Scientist: A lone tryptophan sits among the arginines and hydrophobic side chains of this site, on a DUF1476 family protein from Alphaproteobacteria. Our binder is an 86-residue minibinder.

The target sequence is: MYNPDLDEIEMQTQDQIIARRNLRLGIWAGMRLGFRGERLSQYAQDVMAADYRLPGPDDVIEKITDDFEDRGVDYPIDLIRLEMQRLERQVRAELSATD

The starting design is: QEEEEEKSKSKSEKNEFKKELAKVLKDFIINPIKQFAGSPEAARAYRRLAAALSDDDSIDELLSIFDDVVPLLKRAAREEEAARRQ

Backbone model:
């Protein structure tokens, strides 16, 4: 018997991982740009919105890379990708521990 | 050497990061909840947020509320896109 509730749970978990990852990455990047408080909150939300409209991690990475370039933050794109991977592992561990 | 760099980042930056994460979570949750004021899902998320905001800024509780809000945000984004096409 196929159980569509299990498929929905798996999709919800993946969405949770991606959303939490993008939130943390947006905060990390915004802090490196010198943003704090309300400005940082808006930046993190802008980073998350990049994924809502254009799915996939590349648009998030490209946004951060462009923003770093615009503000003179010298940070290689490969290290931004590594930070995204590290944050995703952290989020997966957090969600697995609370299951 | 990667380990050393990560340790230095984790001590001071993790504390500051957690403070900013809590602030961003509160702002992120508050704005969508106001947008969905007539929704039972939004009302439930608002009650959880109000409890978290009136006490310690528990990141775990804020993240749990954030997880509940994400499906509402995705639905709102799809509805907003559909409305733009009309």
């Amino acid at each position: 018997m196929y159980n569509p509730d299990l498929d929905e749970i798996e999709m919800q978990t993946q969405d949770q991982i991606i959303a939490r990852r993008n939130l943390r990455l947006g905060i990390w990047a915004g802090m490196r740009l010198g943003f704090r408080g309300e400005r940082l909150s808006q930046y993190a939300q802008d980073v998350m919105a990049a994924d809502y409209r254009l799915p996939g991690p590349d648009d998030v990475i490209e946004k951060i890379t462009d923003d770093f370039e615009d503000r003179g933050v010298d940070y290689p794109i490969d290290l931004i990708r590594l930070e995204m991977q590290r944050l995703e592992r952290q989020v997966r561990a957090e969600l697995s521990a609370t299951d | 050497q990667e380990e050393e760099e990560e340790k230095s980042k984790s001590k001071s930056e993790k504390n500051e990061f957690k403070k900013e994460l809590a602030k961003v979570l509160k702002d992120f949750i508050i704005n969508p909840i106001k947008q969905f004021a007539g929704s039972p899902e939004a009302a439930r998320a608002y009650r959880r947020l109000a409890a978290a905001l009136s006490d310690d800024d528990s990141i775990d509780e804020l993240l749990s509320i954030f997880d509940d809000v994400v499906p509402l945000l995705k639905r709102a984004a799809r509805e907003e896109e559909a409305a733009r096409r009309q």

Colleague: All the structures and outcomes here come from computation, so they are plausible predictions that no measurement has confirmed. The binder meets the target mainly through its second and fourth helices. Each trial makes one or more swaps in the parent, the best design so far, and is compared with it.

Scientist: Start with Asp67Asn. In the fourth helix, Asp67 touches target Gln16 and forms a salt bridge with target Arg20. How does the variant bind?

Colleague: It is predicted to bind far more weakly than the parent, and no reliable pose emerges. Asparagine keeps the shape but removes the charge, so the salt bridge probably matters.

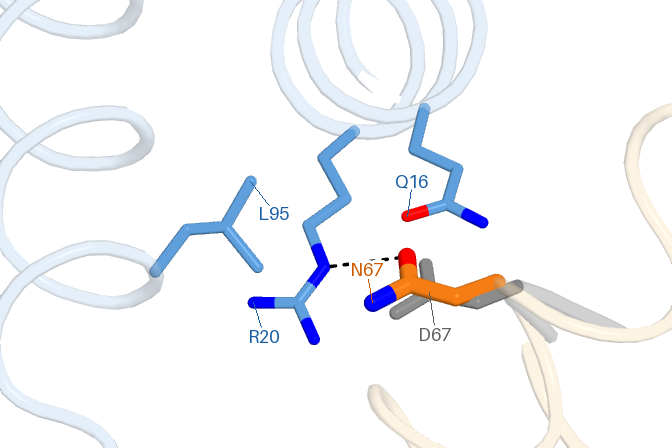
Asp67Asn, with the old side chain gray, the new one orange, and target Gln16, Arg20 and Leu95 blue. These views use one predicted model apiece and draw its polar contacts as dashes; the text goes by what most predictions agree on, which may be fewer bonds.

Scientist: Leu25, in the second helix, rests against target Leu23. Does Leu25Phe retain, exceed or fall short of the parent's binding?

Colleague: Predicted binding falls short. The ring still touches Leu23, but binder Leu21 loses that contact while binder Phe28 gains it. The extra bulk may disturb a close hydrophobic fit.

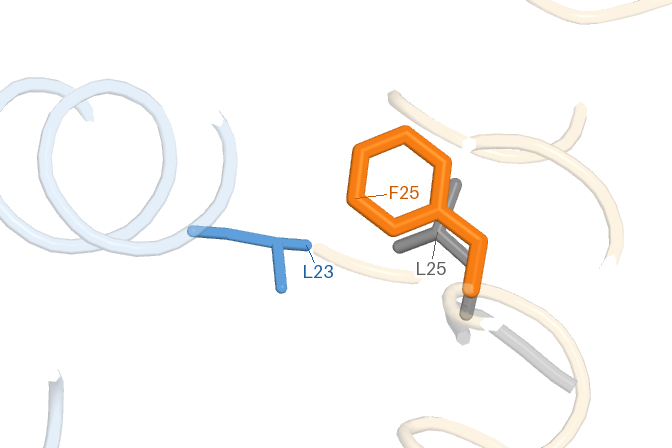
Leu25Phe beside target Leu23.

Scientist: Phe17, in the same helix, lies against target Arg24, Ile27 and that tryptophan, Trp28. Is Phe17Ile worth making?

Colleague: Not for binding, as little change is expected. Isoleucine gives up those contacts and meets target Met31, which may compensate.

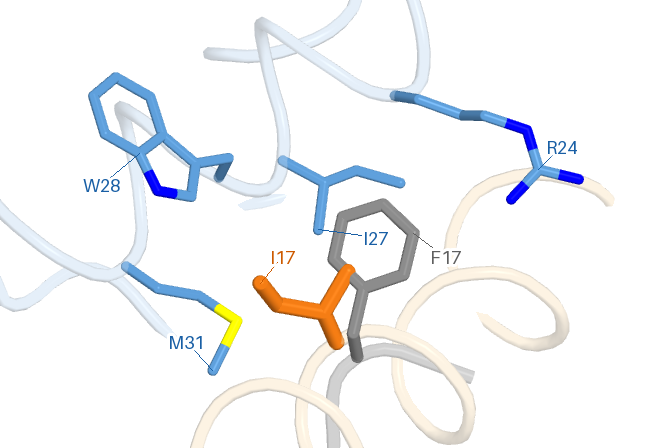
Phe17Ile with target Arg24, Ile27, Trp28 and Met31.

Scientist: Does Glu20Arg/Leu63Lys improve affinity? Glu20, in the second helix, touches target Met31, Arg36 and Leu40, while Leu63, in the fourth, leans on target Arg20.

Colleague: No, predicted affinity drops sharply, with no dependable placement of the binder. Both swaps put positive charge near a target arginine, so repulsion is plausible, but this trial cannot separate them.

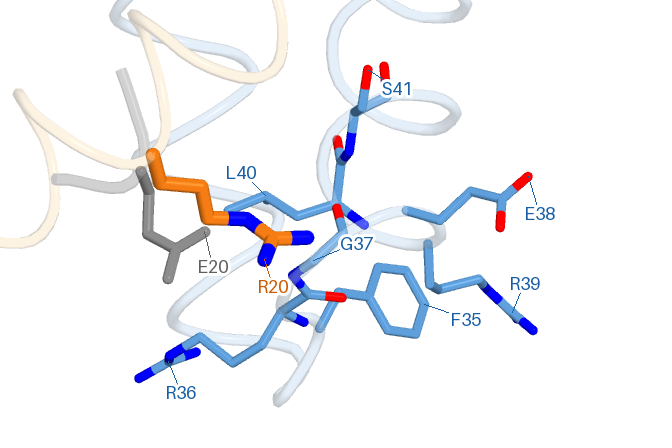
Glu20Arg, laid onto the parent's pose, near target Arg36, Gly37 and Leu40.

Scientist: Binder Phe36, in the second helix, has no lasting contact with the target. What does Phe36Leu do to the interaction?

Colleague: Nothing notable; the modelled interaction holds. Leucine makes no steady contact either. Binder Lys74 loses its salt bridge to target Asp15, apparently at little cost.

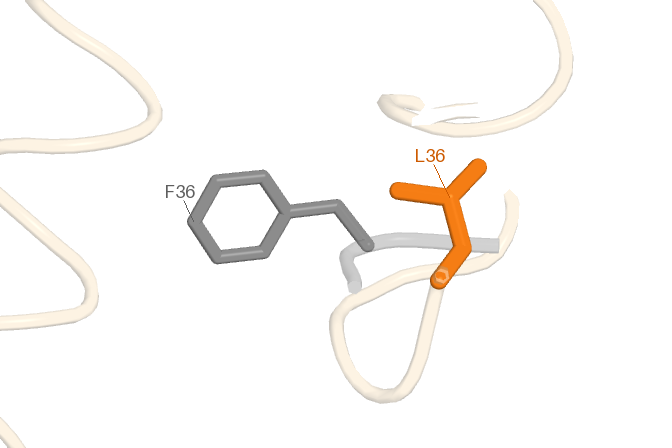
Phe36Leu, with the parent laid onto the new pose and no target residue close enough to draw.

Scientist: Phe17Trp/Asp67Asn changes both the ring against target Trp28 and the partner of target Arg20. How does it compare?

Colleague: It is predicted to bind much more weakly, and its pose is uncertain. Asp67Asn alone causes a similar fall, so we learn little about tryptophan at 17.

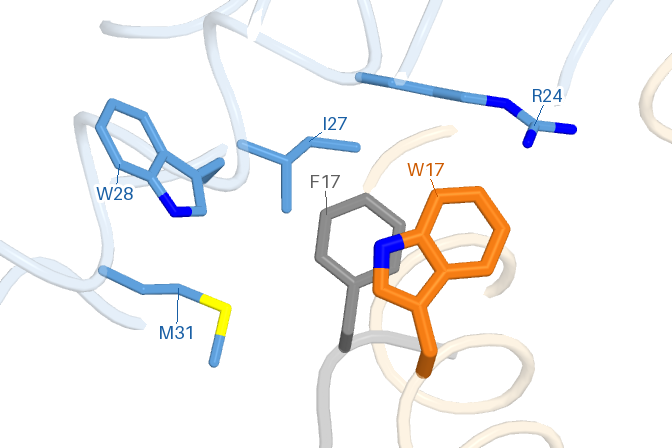
Phe17Trp with target Arg24, Ile27, Trp28 and Met31.

Scientist: Asp67Leu replaces the same aspartate beside target Gln16 and Arg20. Where does it stand against the parent?

Colleague: It falls short in computed binding. Leucine keeps the Gln16 contact but cannot form the salt bridge. Both neutral replacements do worse, which points to the charge, though leucine's packing may make its loss milder than asparagine's.

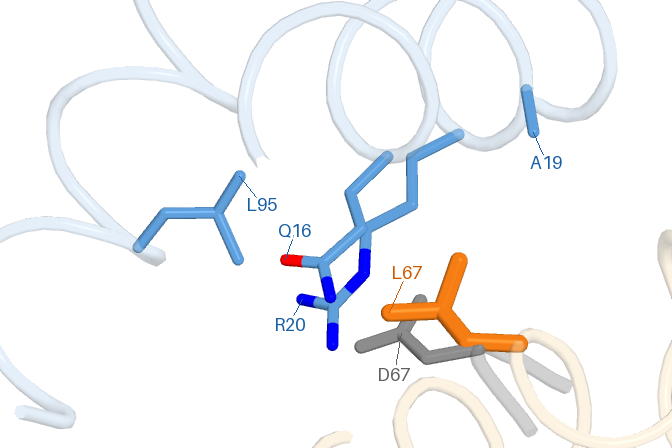
Asp67Leu with target Gln16, Ala19, Arg20 and Leu95.

Scientist: What about Glu20Arg alone, where the glutamate meets target Met31, Arg36 and Leu40? Worth it?

Colleague: Probably not; binding is predicted to fall steeply, with no trustworthy pose. A long, positive side chain beside Arg36 is the likely problem. This swap could account for the Glu20Arg/Leu63Lys result, leaving the effect of Leu63Lys unknown.

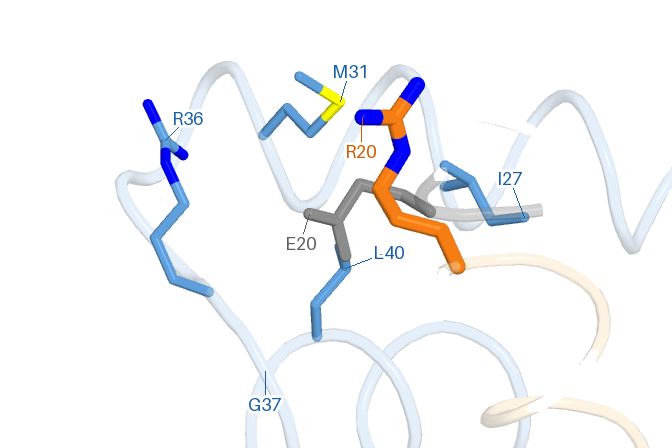
Glu20Arg with target Met31, Arg36, Gly37 and Leu40.

Scientist: In the second helix, Asp27 hydrogen-bonds to target Ser41, and Phe28 touches target Gln45 and Met48. Does Asp27Ala/Phe28Tyr improve affinity?

Colleague: No, predicted affinity is about steady. Alanine loses the hydrogen bond and only grazes Ser41, while tyrosine keeps the ring's contacts and adds target Leu23. Both swaps may be harmless, or a gain may offset a loss.

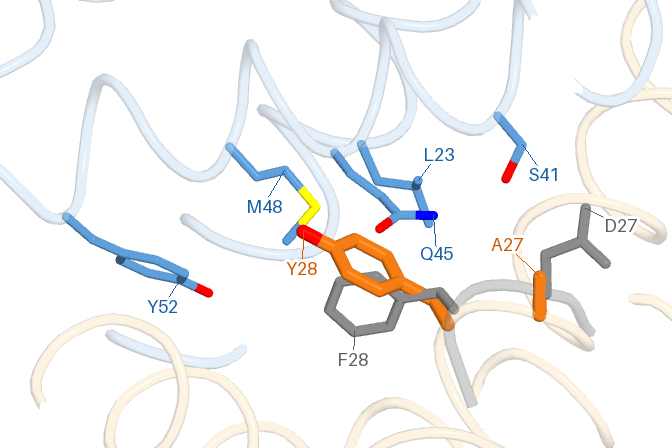
Asp27Ala/Phe28Tyr with target Leu23, Ser41, Gln45 and Met48.

Scientist: Val24, in the second helix, sits against target Ile27, Leu40 and Ser41. Val70, in the fourth, touches target Ala19. What does Val24His/Val70Phe do?

Colleague: It loosens the modelled interaction. Histidine adds target Gly37, and phenylalanine reaches target Met48 and Tyr52. However, binder Leu25 leaves target Leu23, and binder Asp27 loses its hydrogen bond to Ser41. Larger side chains may displace their neighbours, though either swap could be responsible.

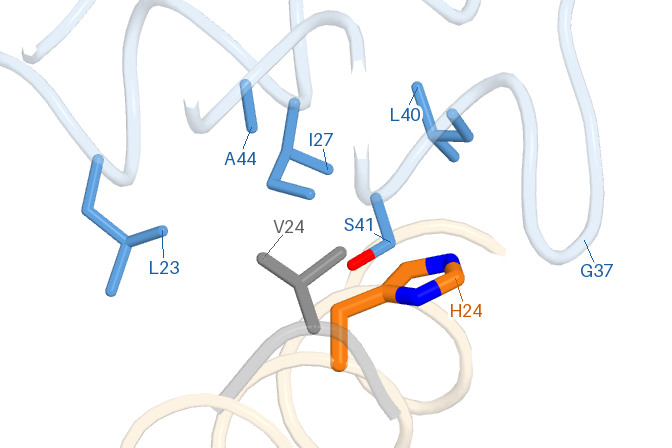
Val24His with target Ile27, Gly37, Leu40 and Ser41.

Scientist: Leu25Phe/Leu63Asn replaces the leucines touching target Leu23 and Arg20, respectively. How does that variant bind?

Colleague: Far more weakly than the parent, by prediction, and without a reliable pose. Leu25Phe alone costs less, so Leu63Asn probably adds harm, perhaps by removing nonpolar packing against Arg20.

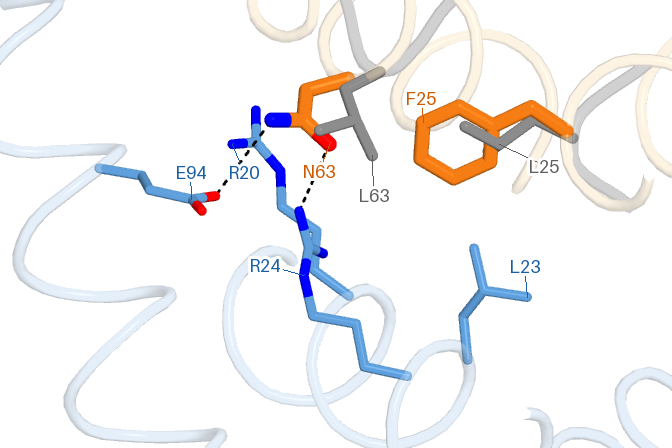
Leu25Phe/Leu63Asn with target Arg20, Leu23, Arg24 and Glu94.

Scientist: Phe17Leu removes the ring from target Arg24, Ile27 and Trp28. Does it match, exceed or trail the parent?

Colleague: It is expected to roughly match its binding. Leucine keeps Ile27 and picks up target Met31. Together with the isoleucine result, this suggests that a hydrophobic side chain suffices here. The parent is still the starting design.

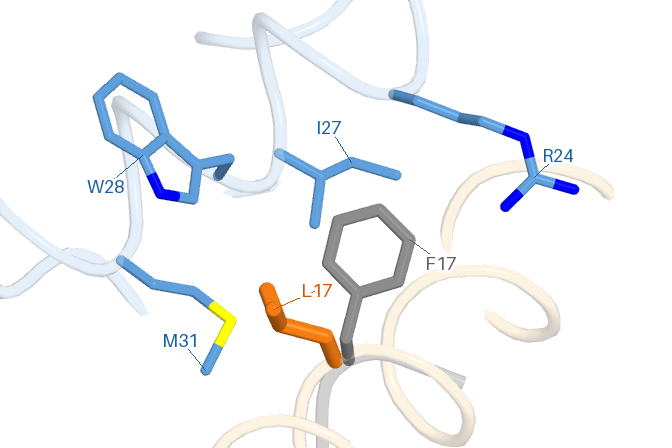
Phe17Leu with target Arg24, Ile27, Trp28 and Met31.

Scientist: Lys7 lies in a binder loop, with no persistent target contact. Is Lys7Ser worth it?

Colleague: Probably, yes. A gain in binding is predicted, and this variant becomes the parent. Serine has no steady contact either, so the contacts don't explain the gain.

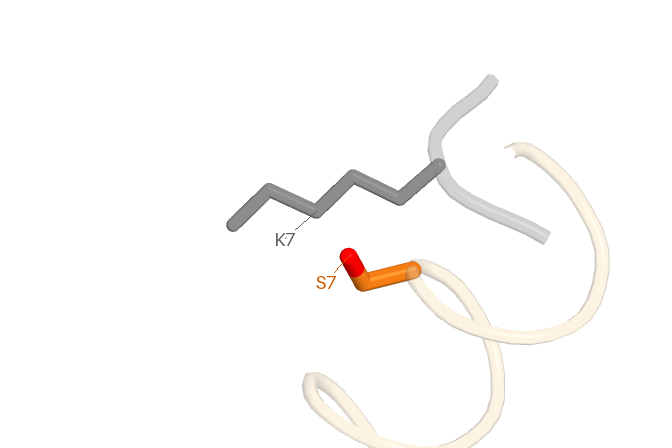
Lys7Ser, with no target residue close enough to draw.

Scientist: In this parent, Glu20 touches target Met31, Arg36 and Leu40 and hydrogen-bonds to the backbone of target Gly37. Does Glu20Asn improve affinity?

Colleague: No, computed affinity stays about level. Asparagine keeps only Leu40. Binder Glu16 loses its salt bridge to Arg36, while binder Lys23 reaches Gly37. Negative charge at 20 seems dispensable, so arginine's penalty more likely reflects its positive charge or size.

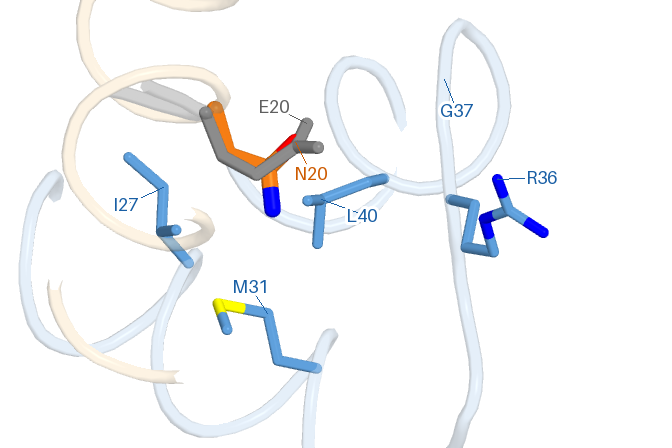
Glu20Asn with target Met31, Arg36, Gly37 and Leu40.

Scientist: Neither Lys9, in the binder's loop, nor Asn31, in its second helix, touches the target consistently. What does Lys9Phe/Asn31Arg do?

Colleague: It tightens the predicted interaction, and both swaps join Lys7Ser in the parent. Phe9 settles against target Trp28, Met31 and Arg32, while Arg31 hydrogen-bonds to target Gln45. The backbone of binder Ser8 also gains a hydrogen bond to Arg32. Covering the tryptophan's patch and adding polar bonds could both help, but neither swap is tested alone.

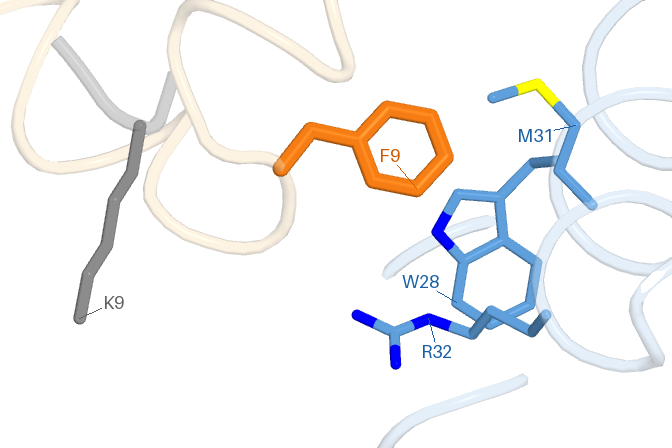
Lys9Phe, with the parent laid onto the new pose, beside target Trp28, Met31 and Arg32.

Scientist: How does Glu20Asn/Pro71Val compare? Glu20 now contacts target Arg36, Gly37 and Leu40, and Pro71, in the fourth helix, has no stable target partner.

Colleague: It is predicted to bind about as the parent does, so neither swap is kept. Asn20 again holds only Leu40. Val71 meets target Gln12 and Gln16, and binder Lys23 forms a salt bridge with target Glu38, but binder Phe28 loses target Leu23, Ala44 and Gln45. The gains and losses may cancel.

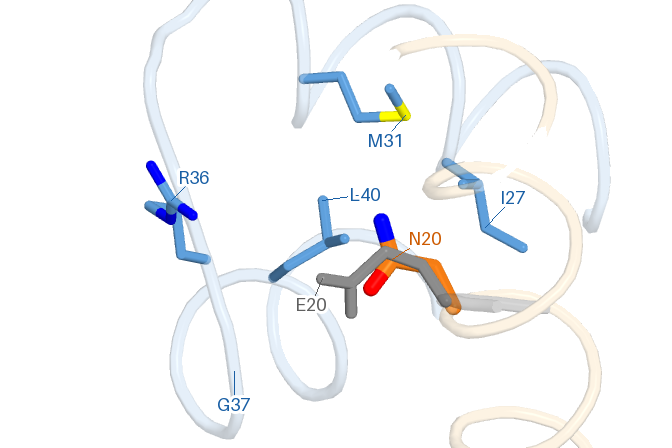
Glu20Asn with target Ile27, Met31, Arg36, Gly37 and Leu40.

Scientist: Which design is best overall?

Colleague: The one carrying Lys7Ser/Lys9Phe/Asn31Arg. It is predicted to bind far better than the starting design, and its interface is modelled with confidence.

Its sequence is: QEEEEESSFSKSEKNEFKKELAKVLKDFIIRPIKQFAGSPEAARAYRRLAAALSDDDSIDELLSIFDDVVPLLKRAAREEEAARRQ

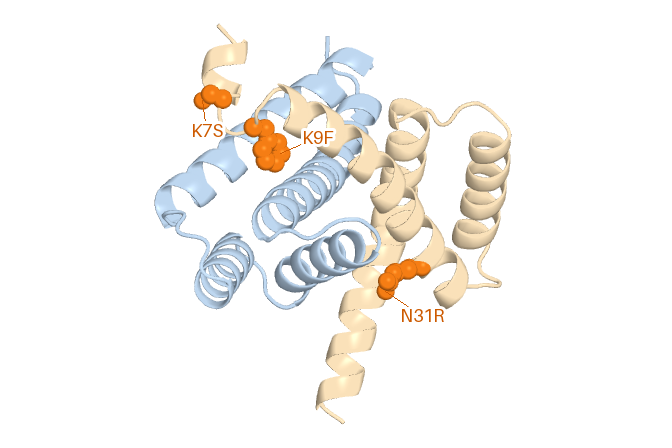
The whole final complex, with the target pale blue, the binder pale orange and the Lys7Ser/Lys9Phe/Asn31Arg side chains as orange spheres.

Scientist: So what does this target want from a binder?

Colleague: The predictions favor a hydrophobic centre with polar partners around it. Binder Leu21, Val24, Leu25, Phe28 and Phe66 cover the surface around target Leu23 and Ile27, and position 17 accepts phenylalanine, leucine or isoleucine. Target Arg20 appears to want a negative partner at binder 67 and, less certainly, leucine at 63.

At the binder's edges, they favor phenylalanine at 9 against target Trp28 together with arginine at 31 against target Gln45, plus serine at 7 for reasons that remain unclear. They argue against neutralizing binder Asp67, putting arginine at 20 beside target Arg36, placing phenylalanine at 25, or enlarging the valines at 24 and 70 together.